How does a binder grip a helical surface whose side chains are mostly small or nonpolar? Such a surface rewards close fit, and any polar group it buries needs a partner to replace water. That is the problem this site on ribosomal RNA small subunit methyltransferase I, from the Terrabacteria group, poses for a nanobody. Every structure and outcome here is computed; none is measured.

Target sequence: MSTLFVVATPIGNLEDVSARALRVLGEVGAIAAEDTRVTARLLARHGIRKPLISYRAPVERRGLPRVLSALDAGDVALVSDAGTPTLSDPGDALVGAAWAAGHKVVPIPGPSAIAAALSVAGLGGPGFTFIGYLPRKPGEMRRLLATLADDPKPTVAFESPYRIKRSLAVVDEVLPDRPLALARELTKVHEQVLRGTAAEVASALGDNVRGEITLVIGGKTKG

Starting nanobody: AVQLQASGGGFVQPGGSLRLSCAASGFTVYIYTMGWFRQAPGKEREFVSAILANVDYAYYADSVKGRFTISRDNSKNTVYLQMNSLRAEDTATYYCAALDPYSPYRAFNDNLEYWGQGTQVTVSS

A model of the two together, with the target as the first chain:
């Protein structure tokens, strides 16, 4: 029996790595990484050298057994490219496999773009729904937004900078009065948090949007 | 209805080989940890091998490592145990089971969710 440590990493500012995360990364026998090049850069900054095992699709079928083999030999840390490795499909499958193999699974808390965006949105309710990335197809997006019309909980989603203006246009069409918060470049030099309706947020963004987007769609409020 | 049917047992000389099959109906073998267990007369049931849910990764009892191989054919919903270099001490009734998908593979007690009829393997001169 070994321990799989699920380790959160910075989402943009390297100062956000915790002392406990660094200790664990330095103590484990191997590190399962989504993109081993991204992880190697973080480790090098802190003088950590460890075997890296990729678990990212398309190598998932070979990566999962390799990580389990490493767990049979000693402790392993699981990291994603940024933040908390809770939403990567290969990472979730690895956590499930570690439990099935009888290993301990221990979280090392840290950064999450979801938590950061919600904490500053001012759109809280008695809960929230996270839906991953917004649908790419406009019809799917409209159907999703229709289900939110009467939902009292805020909905959190990721979006690319290349699609955000088109997505906001669909939000404006379906939910024109719904309050939003848009967070981009969290923890970075050009961090921006915009609040308002879809039309107001789209206007404030300007023409040249960069960086990953976390969008909070406020819940339905009673009139 | 959920059923597990183990087959392929028989009489074999020491050093011989057998392949056991465990056909499942009523559930998908891929999403369960599937295992082989054995029991000789007058002895307690013992773990032989398991293949984990949702990943092609297997564990073996020390007594069978290097001699037995567990595998899974998802298109036939069947689990196999290839037994090579058989010894007299491998003589037992072999059972296959589906393990509770939330339990670790070493949990042999009431965590077994489904239990099939056994198949006899006898290794003697």
């Amino acid at each position: 029996m070994s321990t799989l440590f699920v380790v959160a990493t910075p989402i943009g500012n390297l100062e956000d790595v915790s002392a406990r995360a660094l200790r664990v990364l330095g103590e484990v026998g191997a590190i399962a990484a989504e993109d081993t090049r991204v992880t190697a850069r973080l480790l090098a900054r802190h003088g950590i050298r460890k075997p890296l095992i990729s678990y990212r699709a398309p190598v998932e079928r070979r990566g999962l057994p390799r990580v389990l083999s490493a767990l049979d030999a000693g402790d392993v840390a699981l990291v994603s490219d940024a933040g908390t490795p809770t939403l990567s499909d290969p990472g979730d499958a690895l956590v499930g496999a570690a439990w099935a193999a009888g290993h301990k699974v221990v979280p090392i808390p840290g950064p999450s773009a979801i938590a950061a965006a919600l904490s500053v949105a001012g759109l809280g309710g008695p809960g929230f729904t996270f839906i991953g990335y917004l649908p790419r197809k406009p019809g799917e997006m409209r159907r999703l937004l229709a289900t939110l019309a009467d939902d009292p909980k805020p909905t959190v989603a990721f979006e690319s900078p290349y699609r955000i203006k088109r997505s906001l246009a669909v939000v404006d069409e379906v939910l024109p009065d719904r309050p939003l918060a848009l967070a981009r470049e969290l923890t970075k030099v050009h961090e921006q948090v915009l609040r308002g309706t879809a039309a107001e947020v789209a206007s404030a963004l300007g023409d040249n949007v960069r960086g990953e987007i976390t969008l909070v769609i406020g819940g339905k409020t009673k009139g | 209805a959920v059923q597990l049917q183990a087959s392929g047992g028989g009489f074999v000389q020491p050093g011989g080989s057998l392949r056991l099959s465990c056909a499942a109906s009523g559930f998908t073998v891929y999403i369960y940890t599937m295992g082989w267990f054995r029991q000789a007369p007058g002895k307690e049931r013992e773990f032989v091998s398991a293949i984990l849910a949702n990943v092609d990764y297997a564990y073996y009892a020390d007594s069978v490592k290097g001699r037995f191989t567990i595998s899974r054919d998802n298109s036939k919903n069947t689990v196999y145990l290839q037994m090579n270099s058989l010894r007299a001490e491998d003589t037992a009734t072999y059972y296959c089971a589906a393990l509770d998908p939330y339990s670790p593979y070493r949990a042999f007690n009431d965590n077994l969710e489904y239990w099939g009829q056994g198949t006899q393997v006898t290794v003697s001169s």

Numbering runs sequentially along each chain, not by an antibody scheme. Each candidate is built from, and compared with, the best so far, called the working design.

## Candidate 1: along CDR3

Q: The binder's Ala107, Asp110 and Leu112 make no steady contact with the target. Evaluate Ala107Asn/Asp110Thr/Leu112Ala: better binder, worse binder, or equivalent?

A: A better binder, by prediction, and it becomes the working design. The new residues also lack steady contacts, so the interface does not explain the gain.

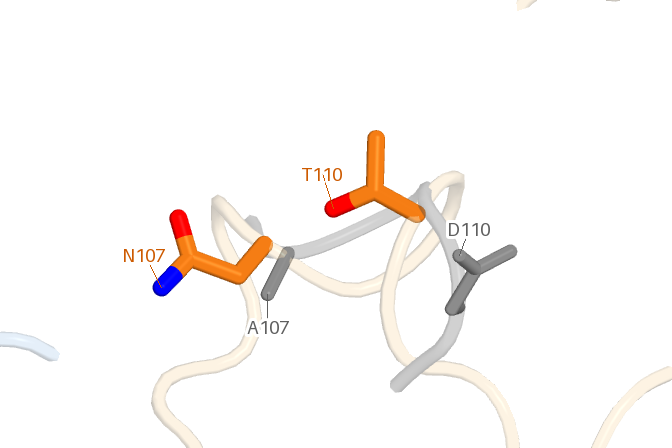
Ala107Asn and Asp110Thr, with old side chains gray and new ones orange; target residues, blue in close-ups, are too distant to appear here. Throughout, dashed lines are the polar contacts of just the one model drawn; the text counts only contacts that most of the models share.

## Candidate 2: the CDR2 face

Q: The binder's Leu52 rests on target Ala100 and Ala101, and its Val55 on Leu64, Pro65 and Leu68. Its Tyr57 lies against target Pro65, Leu68 and Ser69 and hydrogen-bonds to Asp72. In which direction does Leu52Trp/Val55Arg/Tyr57Leu shift affinity?

A: Downward; predicted affinity drops sharply, and the working design stays. No reliable bound arrangement emerges. Added bulk, a charge on a nonpolar patch and a lost hydroxyl could each contribute.

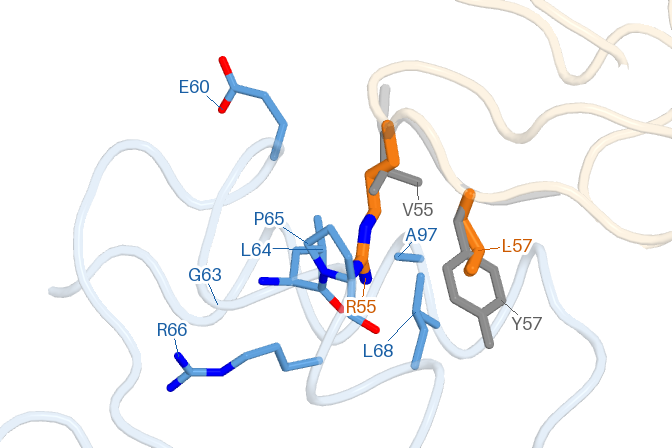
Val55Arg and Tyr57Leu overlaid on the earlier pose, near target Leu64, Pro65 and Leu68.

## Candidate 3: CDR1 and CDR3

Q: The binder's Tyr30 and Ile31 in CDR1 have no lasting contacts. Its Tyr105 in CDR3 leans on target Ala101 and shares a backbone-to-backbone hydrogen bond with Ala100. Does Tyr30Asn/Ile31Asp/Tyr105Trp outperform the working design?

A: Yes, it is predicted to bind better, and all three mutations carry forward. Trp105 keeps the old contacts and adds a hydrogen bond to the backbone of target Ala101, plausibly through its indole NH. That may explain the gain, though the CDR1 mutations could also matter.

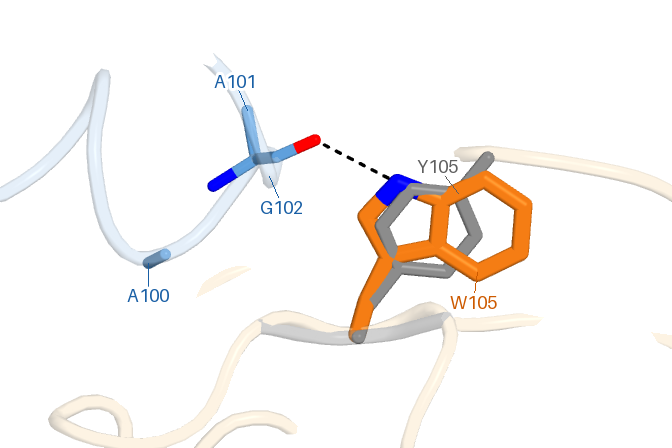
Tyr105Trp beside target Ala100, Ala101 and Gly102.

## Candidate 4: around a helix end

Q: Binder Leu52 covers target Ala100 and Ala101. In CDR3, Pro104 grazes target Trp99, Ala100 and Gly102, while Arg106 hydrogen-bonds to the backbone of target Ala101. Up, down, or flat: how does Leu52Ile/Pro104Gly/Arg106Tyr affect binding?

A: Far down in the prediction, so it is set aside. The nanobody cannot be placed with confidence. Isoleucine branches differently, glycine loosens the loop and tyrosine may not reproduce arginine's bond, but their effects cannot be separated here.

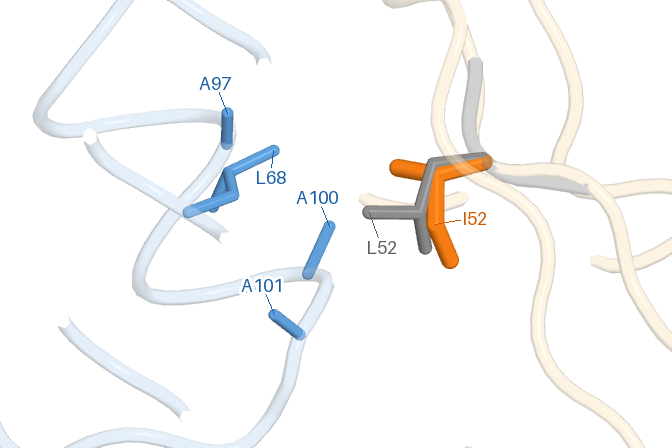
Leu52Ile overlaid on the earlier pose, with target Leu68, Ala97, Ala100 and Ala101.

## Candidate 5: moving a charge

Q: Binder Asp56 (CDR2) brushes target Pro65, and binder Pro101 (CDR3) brushes target Ala100. Binder Tyr57 spans target Pro65, Leu68, Ser69 and Asp72, hydrogen-bonding to Asp72 and the Ser69 backbone. Is Asp56Ser/Tyr57Glu/Pro101Thr better, worse, or equivalent?

A: A much worse predicted binder, and not kept. Its pose is uncertain, but one suspect is Glu57, which removes the ring and would bring negative charge near target Asp72.

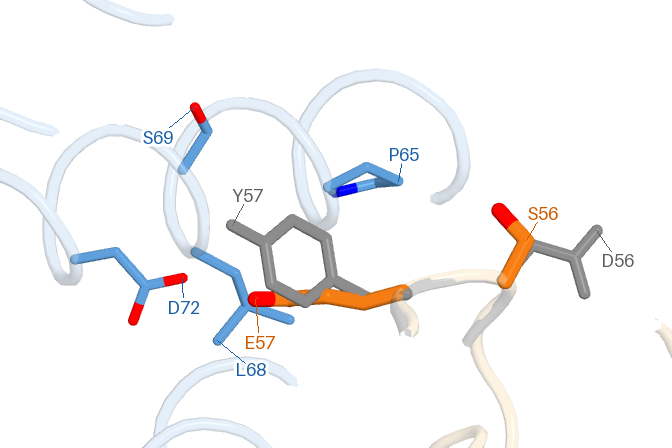
Tyr57Glu and Asp56Ser overlaid on the earlier pose, with target Pro65, Leu68, Ser69 and Asp72.

## Candidate 6: position 106

Q: Binder Arg106 hydrogen-bonds to the backbone of target Ala101. Which way does Arg106Asn alone move affinity?

A: Downward; expected affinity falls steeply, and arginine stays. Asn106 makes no steady target contact. Asparagine can donate hydrogen bonds too, but is probably too short to reach. It also lacks the positive charge that suits exposed carbonyls at a helix end.

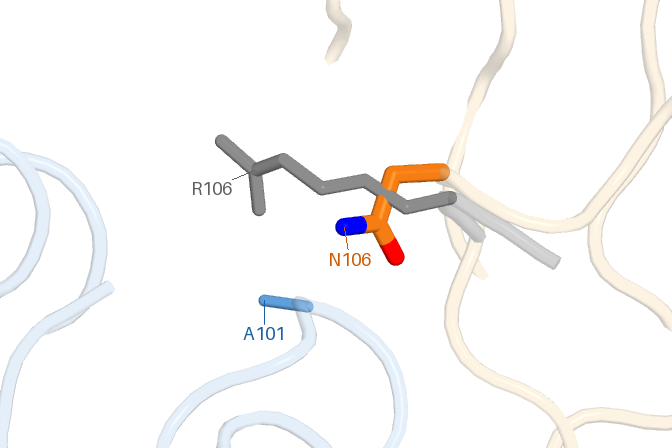
Arg106Asn with target Ala101.

## Candidate 7: relocating a ring

Q: Binder Leu52 sits on target Ala100 and Ala101, Tyr57 lies along the target helix from Pro65 to Asp72, and Ser103 in CDR3 skims target Ala100. Does Leu52Tyr/Tyr57Asn/Ser103Gly outperform the working design?

A: No, it is modelled to bind far worse and is dropped. Without a dependable pose, we can only infer that tyrosine may crowd the alanines while asparagine covers too little of the other helix.

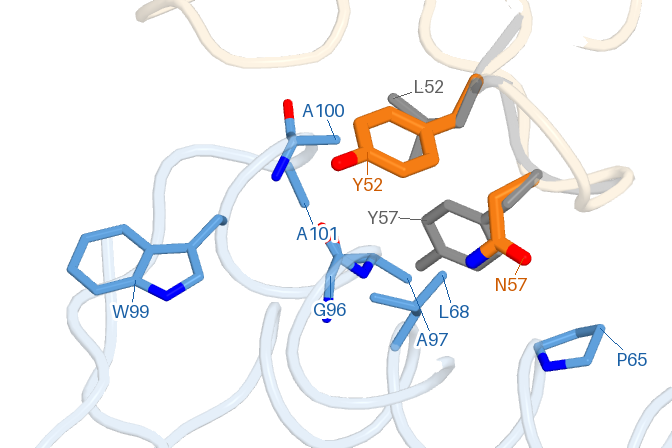
Leu52Tyr and Tyr57Asn overlaid on the earlier pose, near target Pro65, Leu68, Ala100 and Ala101.

## Candidate 8: exchanging aromatics

Q: Binder Tyr57 hydrogen-bonds to target Ser69 and Asp72, and binder Trp105 to the backbones of Ala100 and Ala101. Its neighbour Pro104 lightly touches that helix end. Up, down, or flat for Tyr57Trp/Pro104Ser/Trp105Phe?

A: Down, by a large predicted margin, leaving the working design unchanged. No convincing complex forms. Aromatic rings may not be interchangeable here: tryptophan lacks tyrosine's hydroxyl, and phenylalanine lacks tryptophan's NH. Losing proline's rigidity could add to the cost.

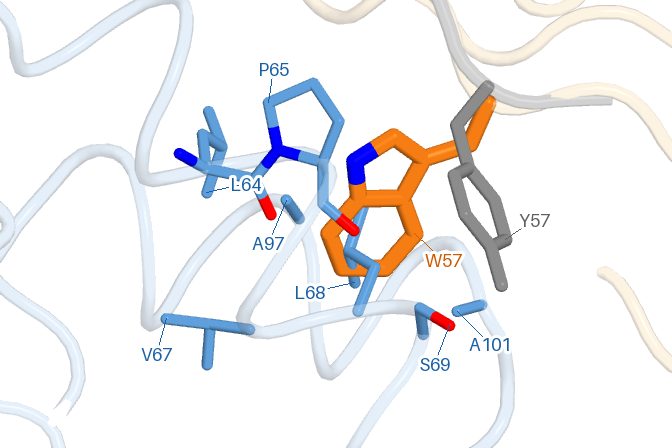
Tyr57Trp overlaid on the earlier pose, near target Leu64, Pro65, Leu68 and Ser69.

## Candidate 9: position 52

Q: Binder Leu52 presses against target Ala100 and Ala101. Evaluate Leu52Val: better, worse, or equivalent?

A: Far worse in predicted binding, so leucine stays. Even this conservative mutation leaves the pose unresolved. Alanines protrude very little, so the binder must supply the reach, and the shorter, beta-branched valine probably cannot.

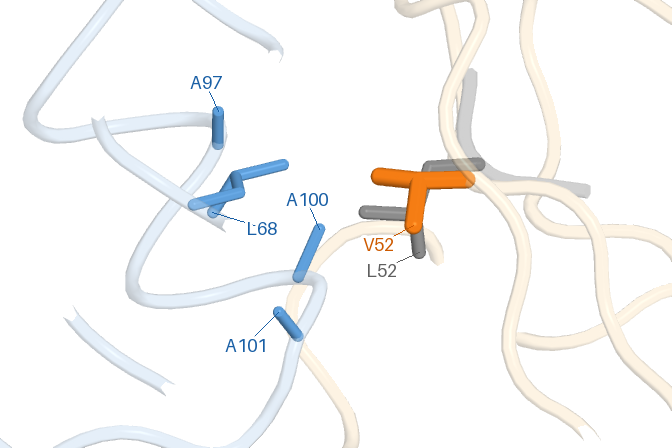
Leu52Val with target Leu68, Ala97, Ala100 and Ala101.

## Candidate 10: smaller side chains

Q: Binder Asn30 and Thr33 in CDR1 and Asn107 in CDR3 hold no steady target contacts. In which direction does Asn30Ser/Thr33Ala/Asn107Ala shift affinity?

A: Downward; computed affinity drops greatly, and none is kept. The replacements have no steady contacts either, so the interface offers no explanation. An effect on loop shape is possible.

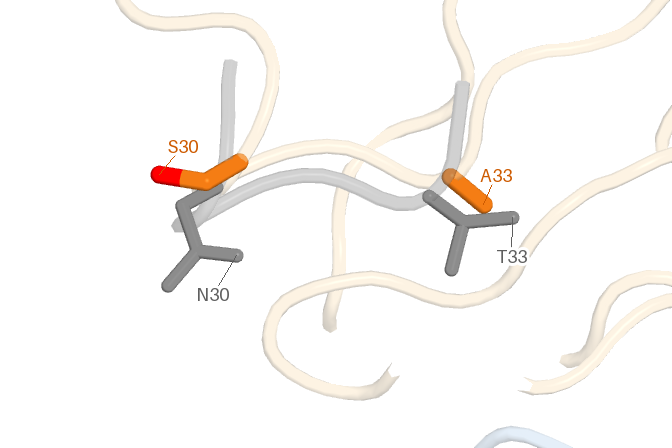
Thr33Ala and Asn30Ser, with no target residue near enough to draw.

## Candidate 11: across CDR2

Q: Binder Leu52 meets the target's alanine pair, and Asn54 just reaches target Arg61. Binder Tyr59 hydrogen-bonds to target Asp72 and rests on Ala101. Does Leu52Phe/Asn54Phe/Tyr59Asn outperform the working design?

A: No, its predicted binding is much weaker, and it is discarded. No trustworthy pose results. The new rings may fit poorly, and Asn59 may be too short to replace tyrosine.

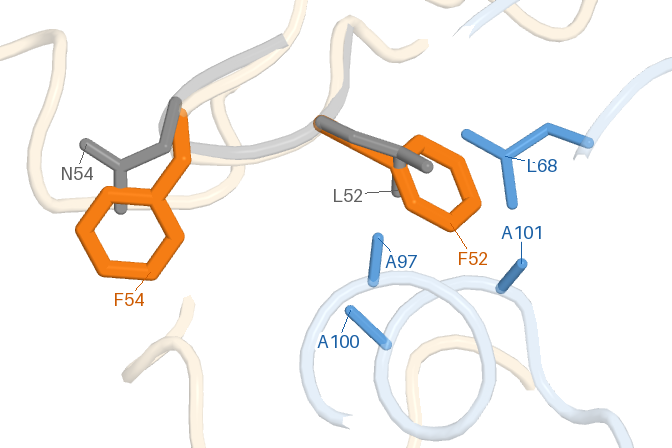
Leu52Phe and Asn54Phe overlaid on the earlier pose, with target Leu68, Ala97, Ala100 and Ala101.

## Candidate 12: position 59

Q: Binder Tyr59 touches target Asp72 with its hydroxyl and also lies on Ala101. Up, down, or flat for Tyr59Gly?

A: Sharply down, as modelled, so tyrosine remains. The nanobody has no well-defined placement. Removing the side chain likely breaks a bridge between the two target helices, and glycine may also loosen the binder's backbone.

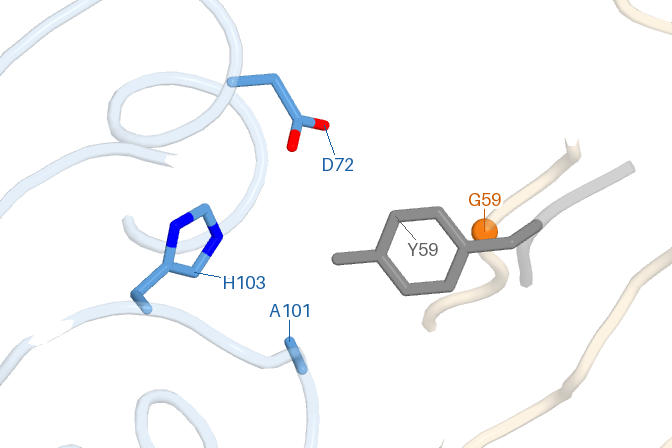
Tyr59Gly with target Asp72, Ala101 and His103.

## Candidate 13: position 103

Q: Binder Ser103 makes only glancing contact with target Ala100. Evaluate Ser103Tyr: better, worse, or equivalent?

A: A better predicted binder, and it becomes the working design. Tyr103 still only grazes Ala100, so its direct contacts do not account for the gain. The ring might help settle CDR3.

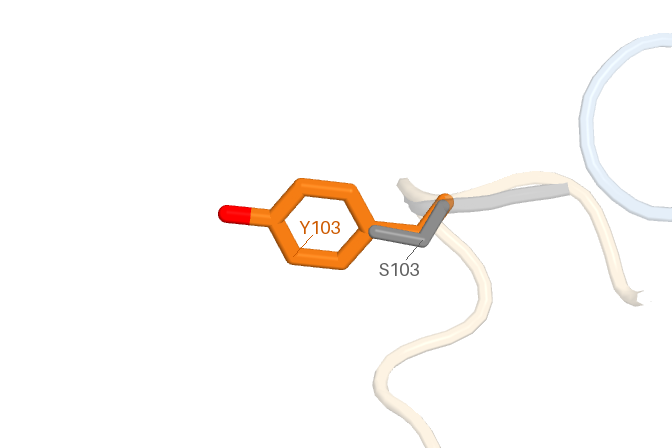
Ser103Tyr, with no target residue close enough to be drawn.

## Candidate 14: position 57

Q: Binder Tyr57 covers target Pro65, Leu68, Ser69 and Asp72, with hydrogen bonds to Asp72 and the Ser69 backbone. Which way does Tyr57Asn alone shift affinity?

A: Downward; predicted affinity falls a long way, and tyrosine is retained. The pose shifts, with Asn57 touching target Pro65 and Leu68 and hydrogen-bonding to Ser69 and the Pro65 backbone. These new bonds apparently cannot replace the broad ring and its link to Asp72.

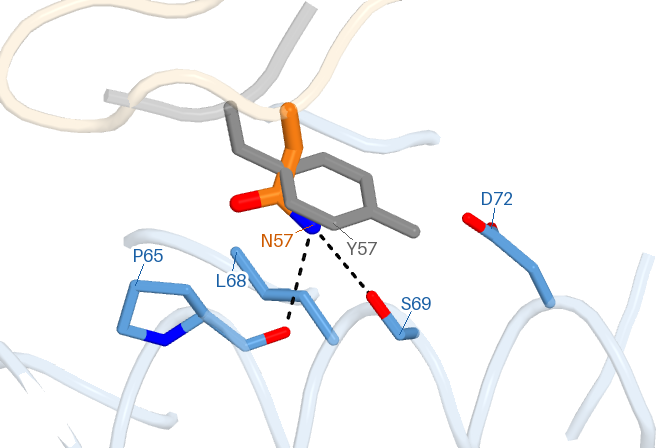
Tyr57Asn with target Pro65, Leu68, Ser69 and Asp72.

## What the predictions favor

Candidate 13 is the best overall and is predicted to bind far better than the start. It carries Tyr30Asn/Ile31Asp/Ser103Tyr/Tyr105Trp/Ala107Asn/Asp110Thr/Leu112Ala.

Final sequence: AVQLQASGGGFVQPGGSLRLSCAASGFTVNDYTMGWFRQAPGKEREFVSAILANVDYAYYADSVKGRFTISRDNSKNTVYLQMNSLRAEDTATYYCAALDPYYPWRNFNTNAEYWGQGTQVTVSS

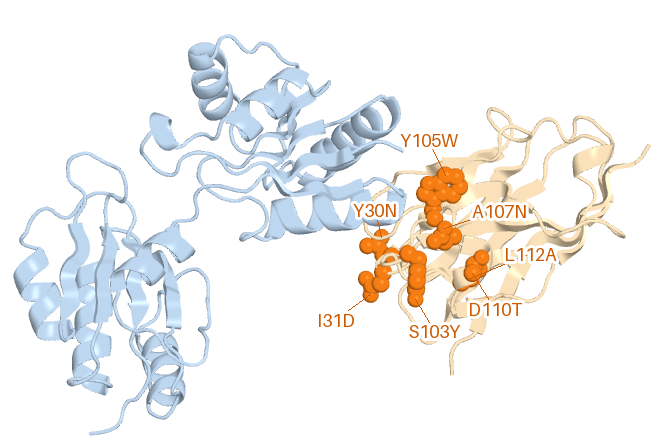
The final complex, with the target pale blue, the binder pale orange and side chains that differ from the start as orange spheres.

In CDR2, the predictions favor nonpolar side chains that fit closely: leucine at 52 on target Ala100 and Ala101, and valine at 55, never varied alone, on target Leu64, Pro65 and Leu68. They also favor tyrosines at 57 and 59, each offering a ring for packing and a hydroxyl for target Asp72.

In CDR3, the favored design sets Pro104 against target Gly102 and bonds Trp105 to the target backbone at Ala100 and Ala101. Tyrosine is preferred to serine at 103, and arginine to asparagine at 106, although the arginine's hydrogen bond is not among the final design's steady contacts.

The predictions argue against shortening Leu52, stripping the ring from Tyr57 or Tyr59, and, less certainly, adding bulk or charge to the CDR2 face. They also caution against assuming that residues without target contacts are free to change.